# A nanobody against a Flavobacterium HTH cro/C1-type domain-containing protein

Target sequence: MSTTKKIYKINNYICEFIRTNWFKPGDSNDKLAAFFVVHDSIIAKIKSADNYNIPVHTLSKICYYKEITLSDFFKILEKEYGEKLYEDYFEEKK

Starting nanobody, numbered sequentially along the chain: DVQLVESGGGSVQAGGSLRLSCAASGKLSSKFSMGWFRQAPGKEREGVAAGYPSYGLIYYADSVKGRFTVSLDNAENTVYLQMNSLKPEDTALYYCAATNEIGGRLFREERYDYWGQGTQVTVSS

Folding the sequences together gives this model.
Amino acid sequence: MSTTKKIYKINNYICEFIRTNWFKPGDSNDKLAAFFVVHDSIIAKIKSADNYNIPVHTLSKICYYKEITLSDFFKILEKEYGEKLYEDYFEEKK
Amino acid sequence: DVQLVESGGGSVQAGGSLRLSCAASGKLSSKFSMGWFRQAPGKEREGVAAGYPSYGLIYYADSVKGRFTVSLDNAENTVYLQMNSLKPEDTALYYCAATNEIGGRLFREERYDYWGQGTQVTVSS
Repeated sequence: MSTTKKIYKINNYICEFIRTNWFKPGDSNDKLAAFFVVHDSIIAKIKSADNYNIPVHTLSKICYYKEITLSDFFKILEKEYGEKLYEDYFEEKK
Repeated sequence: DVQLVESGGGSVQAGGSLRLSCAASGKLSSKFSMGWFRQAPGKEREGVAAGYPSYGLIYYADSVKGRFTVSLDNAENTVYLQMNSLKPEDTALYYCAATNEIGGRLFREERYDYWGQGTQVTVSS
């Protein structure tokens, strides 16, 4: 079977934005999981920046607890990353 | 630690224009959020414009939409409020407010960590 996986650039940029703007240095996974009301494994996936295809419902919850709409989140994201958001994927060996 | 100083207030006839400045000193992030608030005598302070100037993402109260515009001069670390077609009801003490946080309700006063002391705008009929 294939051992490659698709890495969608927009998901990496979403996770990069979340961790760089909403995770402070030294915040534990447990603290962040409690704040965003998600499992701590989701925090770990966001921190790793690789291969996390964040579900829309998870992103919506994160934005909800930061009191920012999805529309504003994506407007800011487009300004941060520009055309990079619309690049497709690259393949990475598992 | 950020200090905000408003300037540019004054008196003008109805229909006139003024430009307020909010100069920031200290460590505002390039991703800062800000708000312009105003308080007329005997009234509660209200937000007139707020958002993220470096992203060009600004929201306006309905009473000023189309007449007021926020802009940013990155080089001078200064946010402007251009006020056109001024009306007597725009008479108020105008404050700028800012924080380094992304998120939160933009028109809610308590989300802003830093406040200027205000500049008076008076519009005579």

The structures and binding effects described here, however plausible, are computed predictions and have not been measured.

## CDR1 and CDR3

Can the binder swaps S30Y in CDR1 and R105E in CDR3 be regarded as beneficial for engaging the target?

Yes, they are predicted to be beneficial, and this candidate becomes the incumbent, the design on which further swaps are made. Binder S30 has no stable partner, whereas the longer Y30 rests against target E80 and hydrogen-bonds to it. Binder K31 loses its salt bridge to E80, while binder L57 gains contact with target I76. Position 105 only grazes target E67 before and after, so the tyrosine is the likelier contributor, though neither swap is tested alone.

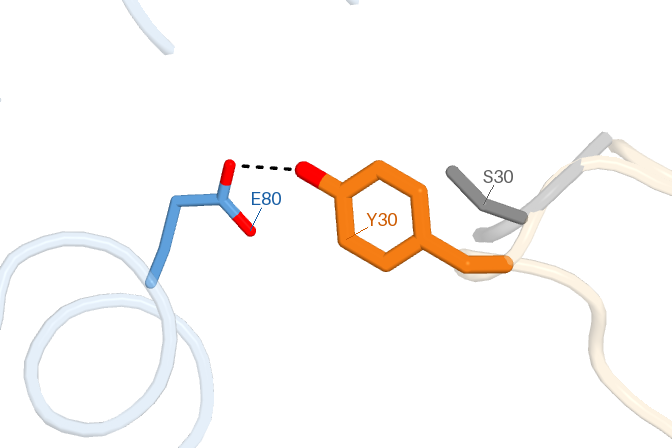
S30Y beside target E80, with the old side chain gray, the new one orange and the target blue. Here and below, any dashes link polar atoms that lie close in one sampled model; the text goes by what most predictions agree on, which may be fewer bonds.

Is the version with G103Q and R108K, both in CDR3, a better binder than the incumbent?

No, it is predicted to be a much poorer one. Binder R108 forms a salt bridge with E67 in a target loop, which K108 hardly reaches despite having the same charge. Binder G103 brushes target K66, E67 and I68, and Q103 brushes only K66. Binder Y30 and L57 also lose some packing. Arginine's reach, glycine's flexibility or both may matter beside this loop.

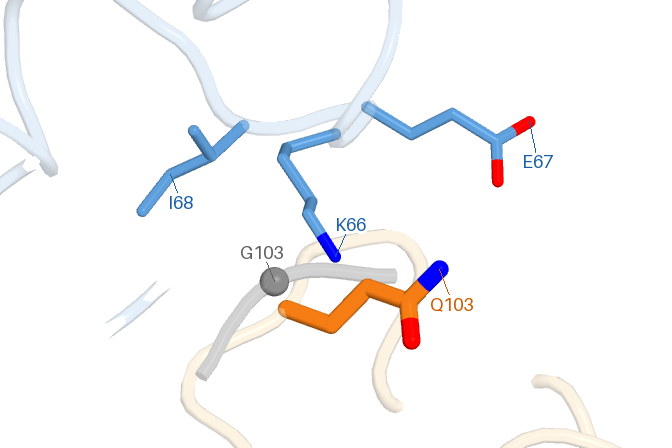
G103Q with target K66, E67 and I68.

## CDR2 and CDR3 along the target helices

Which direction does binding move with L57H in CDR2 and I102L in CDR3?

Sharply downward, by prediction. In the incumbent, binder L57 lies against target D72, K75 and I76, while binder I102 meets target F17 and N21 and makes a backbone hydrogen bond to W22. The candidate cannot be placed reliably on the target, so its contacts are unknown. A more polar histidine or a differently branched leucine may fit these surfaces badly.

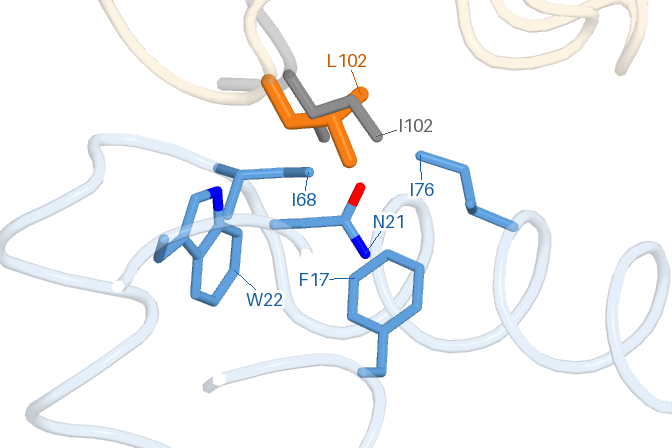
I102L with target F17, N21, W22, I68 and I76.

How would you describe the impact of the CDR2 swaps Y52F and Y55M on binding?

Strongly negative, according to the prediction. Both binder tyrosines touch target I76, and Y55 also lies against target K79 and hydrogen-bonds to E80. The swaps remove both hydroxyls and one aromatic ring. Losing the bond to E80 is a plausible cause, but no trustworthy model of the complex emerges to check it against.

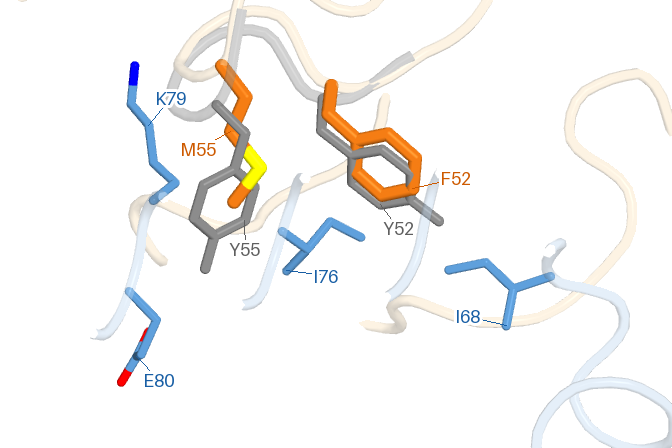
Y55M and Y52F with target I68, I76, K79 and E80.

True or false: S54Y in CDR2 with T99S in CDR3 strengthens binding to the target.

True, predicted binding improves, and both swaps enter the incumbent. Binder S54 makes no lasting contact, but Y54 settles against target K79, whose long hydrocarbon stem suits an aromatic ring. Position 99 has no steady partner as threonine or serine, which points to Y54 without proving it responsible.

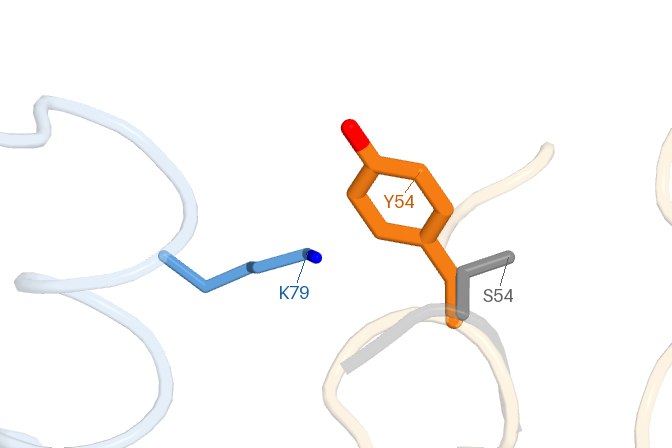
S54Y beside target K79.

Can S33A in CDR1, together with L57I and I58L in CDR2, be regarded as beneficial?

Yes, the combination is computed to help, and it becomes the incumbent. Binder I57 covers target D72, K75 and I76 just as leucine does, but the backbone of neighboring binder G56 now hydrogen-bonds to K75. Isoleucine branches closer to the backbone and may hold the loop in a shape that permits this bond. Positions 33 and 58 have no stable target contact either way, though they could act indirectly.

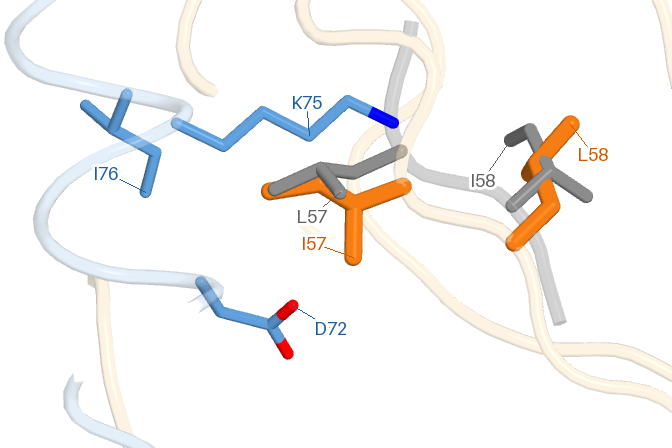
L57I and I58L with target D72, K75 and I76.

Does the candidate with Y55L and Y59R in CDR2 bind better than the incumbent?

No, it is expected to bind far less well. Binder L55 still touches target I76 and K79 but gives up the tyrosine's packing and hydrogen bond with E80. Binder R59 replaces a hydrogen bond and packing at target D72 with a salt bridge, and the bond from binder G56 to target K75 disappears. Charge pairing seems a poor substitute for what the tyrosines supply together.

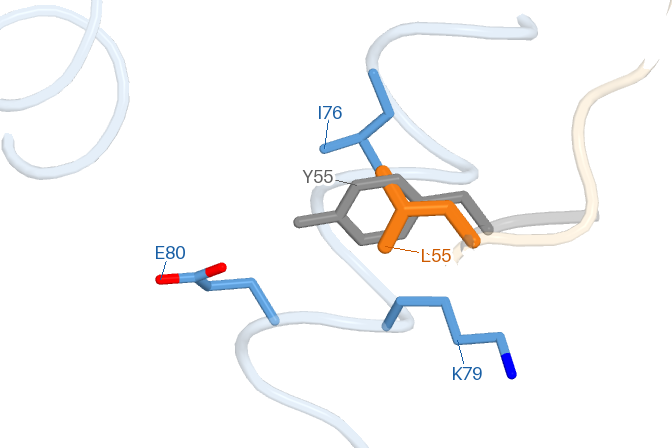
Y55L with target I76, K79 and E80.

Which way does binding move with Y54F and G56S in CDR2?

Nowhere; predicted binding stays about flat, and the incumbent is kept. Binder F54 leans on target K79 as Y54 does, suggesting that the ring matters more than the hydroxyl here. Binder S56 preserves the backbone hydrogen bond to target K75, so a small side chain appears to fit.

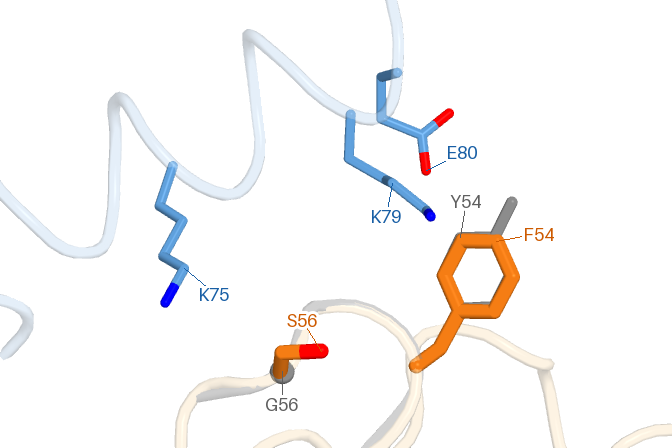
Y54F and G56S with target K75, K79 and E80.

What is the impact of I57L in CDR2 combined with E105R and E109P in CDR3?

Negative, the prediction says. Binder R105 turns a like-charge approach to target E67 into a salt bridge, but binder R108 loses its own bridge to that residue. L57 keeps the isoleucine's partners, yet binder G56 loses its bond to target K75, and binder Y59 its packing against target D72. Position 109 has no steady contact before or after, although proline could constrain the loop. The new charge pair apparently fails to repay these losses.

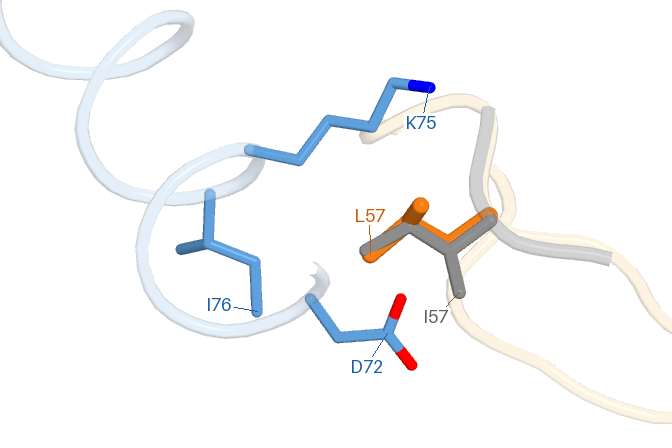
I57L with target D72, K75 and I76.

True or false: Y55A and Y59L in CDR2 strengthen binding.

False; modelled binding gets much weaker. Binder A55 reaches only target I76, giving up K79 and E80, while L59 loses the tyrosine's hold on target D72. Binder G56 also lets go of target K75. Neither new side chain can hydrogen-bond to an acid, and added contacts from binder K31 and Y52 do not appear to compensate.

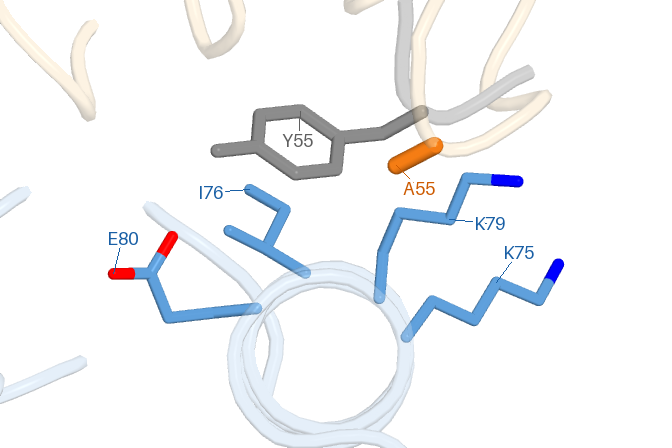
Y55A with target K75, I76, K79 and E80.

Can Y54G in CDR2 and G104S in CDR3 be considered beneficial?

No, they are predicted to be highly detrimental. Binder G54 has no side chain to lay against target K79. Binder G104 makes backbone-to-backbone hydrogen bonds with target K66 and E67, whereas S104 keeps only the one to K66, perhaps because serine allows fewer backbone shapes. Binder K31 also loses its hydrogen bond to target N21.

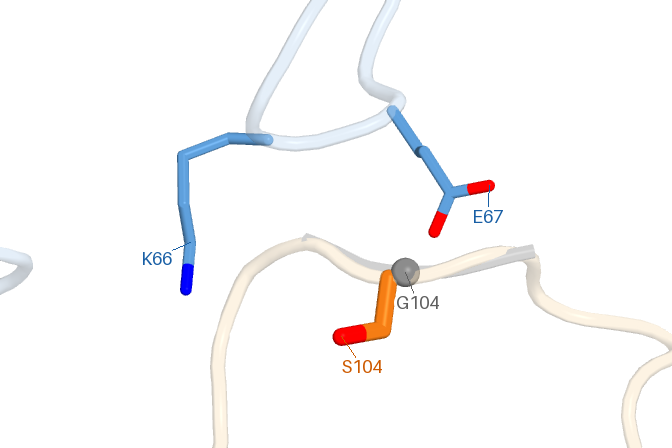
G104S with target K66 and E67.

Is the version with I57L in CDR2 and I102V in CDR3 the better binder?

No, it is computed to be poorer than the incumbent. Both binder positions keep their partners: L57 meets target D72, K75 and I76, and V102 touches target F17 and bonds through its backbone to W22. However, the bond from binder G56 to target K75 is again missing with leucine at 57, which supports a loop-shaping role for isoleucine. The smaller valine may also bury less of F17.

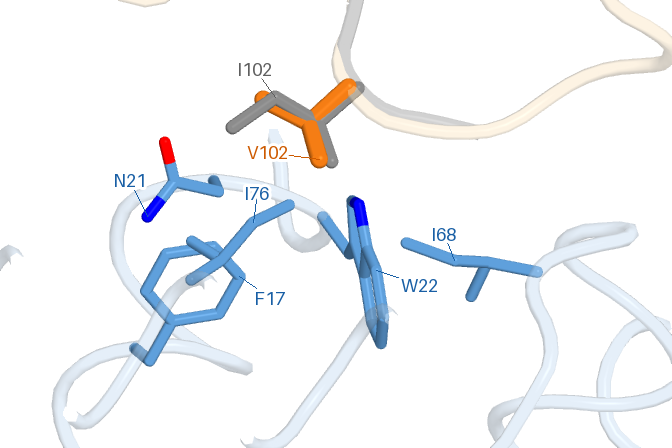
I102V with target F17, N21, W22, I68 and I76.

## Around target K79 and E80

Which direction does binding take with Y55M and G56E in CDR2 plus R108Y in CDR3?

Steeply downward, in the prediction. Binder M55 retains contact with target I76 and K79 but not E80, and binder Y30 stops packing against E80 too. E56 lacks the glycine's backbone bond to target K75, and uncharged Y108 cannot replace the arginine's salt bridge to target E67. With losses in every CDR, no single swap can be blamed.

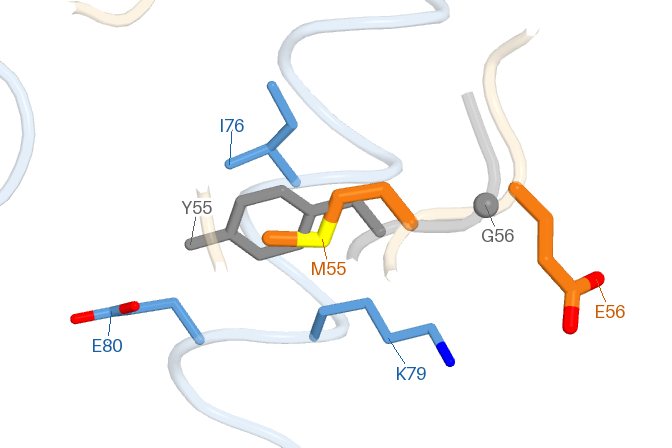
Y55M and G56E with target I76, K79 and E80.

How would you describe the effect of Y54R and G56K in CDR2?

The expected effect is strongly negative. Binder R54 loses the ring's contact with target K79, and K56 loses the backbone bond to target K75. Both swaps bring positive charge toward target lysines, so repulsion is plausible. Since glutamate at 56 also loses the bond while serine keeps it, size may matter more than charge at that position.

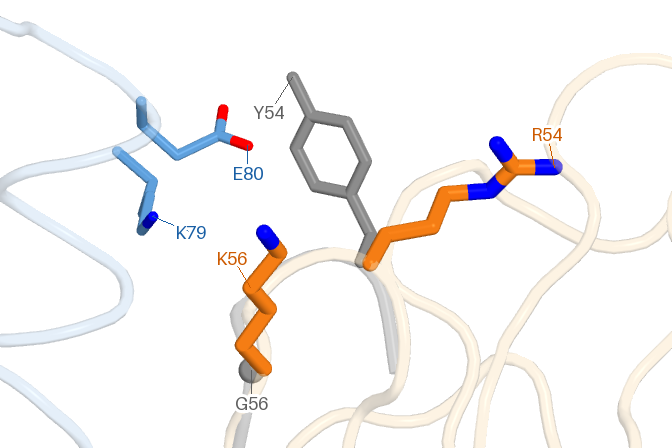
Y54R and G56K with target K79 and E80.

True or false: Y55R and G56F in CDR2 strengthen binding.

False; predicted binding is far weaker. The incumbent uses these positions to engage target K75, I76, K79 and E80, but the candidate finds no dependable binding arrangement, so new contacts cannot explain the result. Arginine may suit the nonpolar surface of I76 poorly, and phenylalanine may crowd the space around the former glycine.

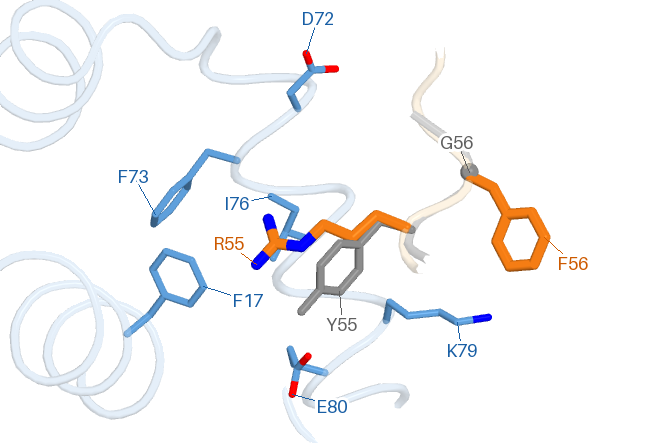
Y55R and G56F laid onto the incumbent's pose, with target F17, D72, F73, I76, K79 and E80.

Can Y30D in CDR1 and Y55F in CDR2 be regarded as beneficial?

No, they are modelled as detrimental. Both binder tyrosines touch target E80 and hydrogen-bond to it. D30, which shares that residue's negative charge, makes no stable contact, and F55 keeps only target I76 and K79. Binder K31 regains its salt bridge to E80, but binder G56 loses its bond to target K75. E80 seems better served by the tyrosines than by the lysine.

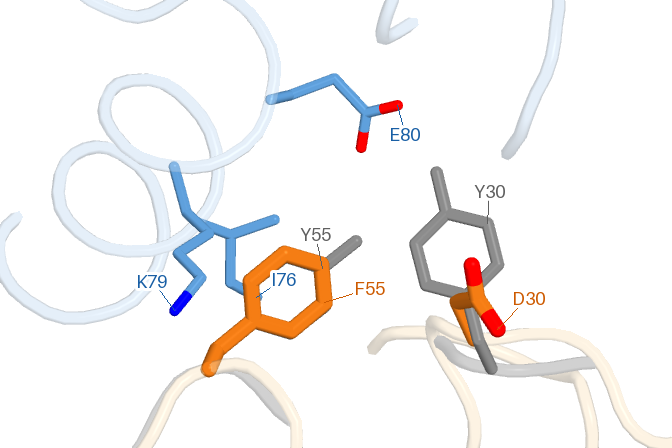
Y55F and Y30D with target I76, K79 and E80.

Is the candidate with Y55F and I57V in CDR2 a better binder than the incumbent?

No, it is predicted to be poorer. Binder F55 keeps the packing against target I76, K79 and E80 but has no hydroxyl to bond with E80. The shorter V57 holds target D72 and K75 but misses I76, and binder G56 loses its bond to K75. Extra packing by binder Y52 and I102 apparently cannot make up the difference.

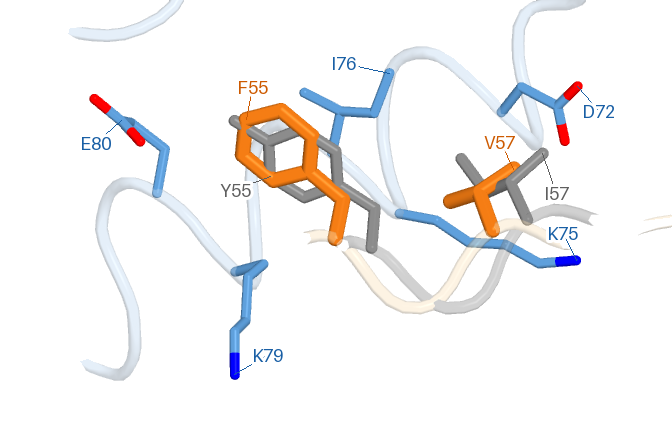
Y55F and I57V with target D72, K75, I76, K79 and E80.

## The whole interface

The best design overall carries S30Y, S33A, S54Y, L57I, I58L, T99S and R105E, and it is predicted to bind far better than the starting nanobody.

Final sequence: DVQLVESGGGSVQAGGSLRLSCAASGKLSYKFAMGWFRQAPGKEREGVAAGYPYYGILYYADSVKGRFTVSLDNAENTVYLQMNSLKPEDTALYYCAASNEIGGELFREERYDYWGQGTQVTVSS

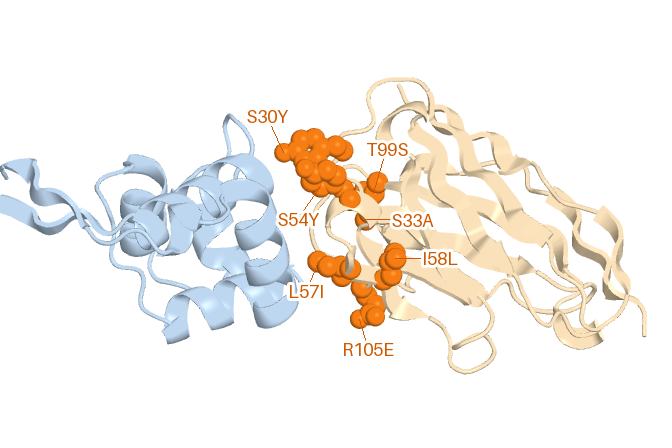
The final complex, with the target pale blue, the binder pale orange and the side chains that differ from the start as orange spheres.

Along the target's helical surface from D72 to E80, the predictions favor aromatic packing, with hydroxyls offered to the acids. Binder Y30 and Y55 engage target E80, and binder Y59 engages target D72. Binder position 54 favors a ring against target K79, either tyrosine or phenylalanine. Isoleucine is preferred at 57, beside a small residue at 56 whose backbone can bond to target K75.

In CDR3, the favored binder has I102 against target F17 and W22, glycines at 103 and 104 beside target K66 and E67, and salt bridges from E101 to target K66 and from R108 to target E67. In CDR1, binder K31 adds a hydrogen bond to target N21.

The predictions disfavor large side chains at binder position 56, removing the ring at 54, and trading contact-making tyrosines for charged residues. Every candidate that replaces Y55 is predicted to lose ground, least so when phenylalanine preserves the ring. Because the swaps always come in groups, each of these single-position preferences remains an inference.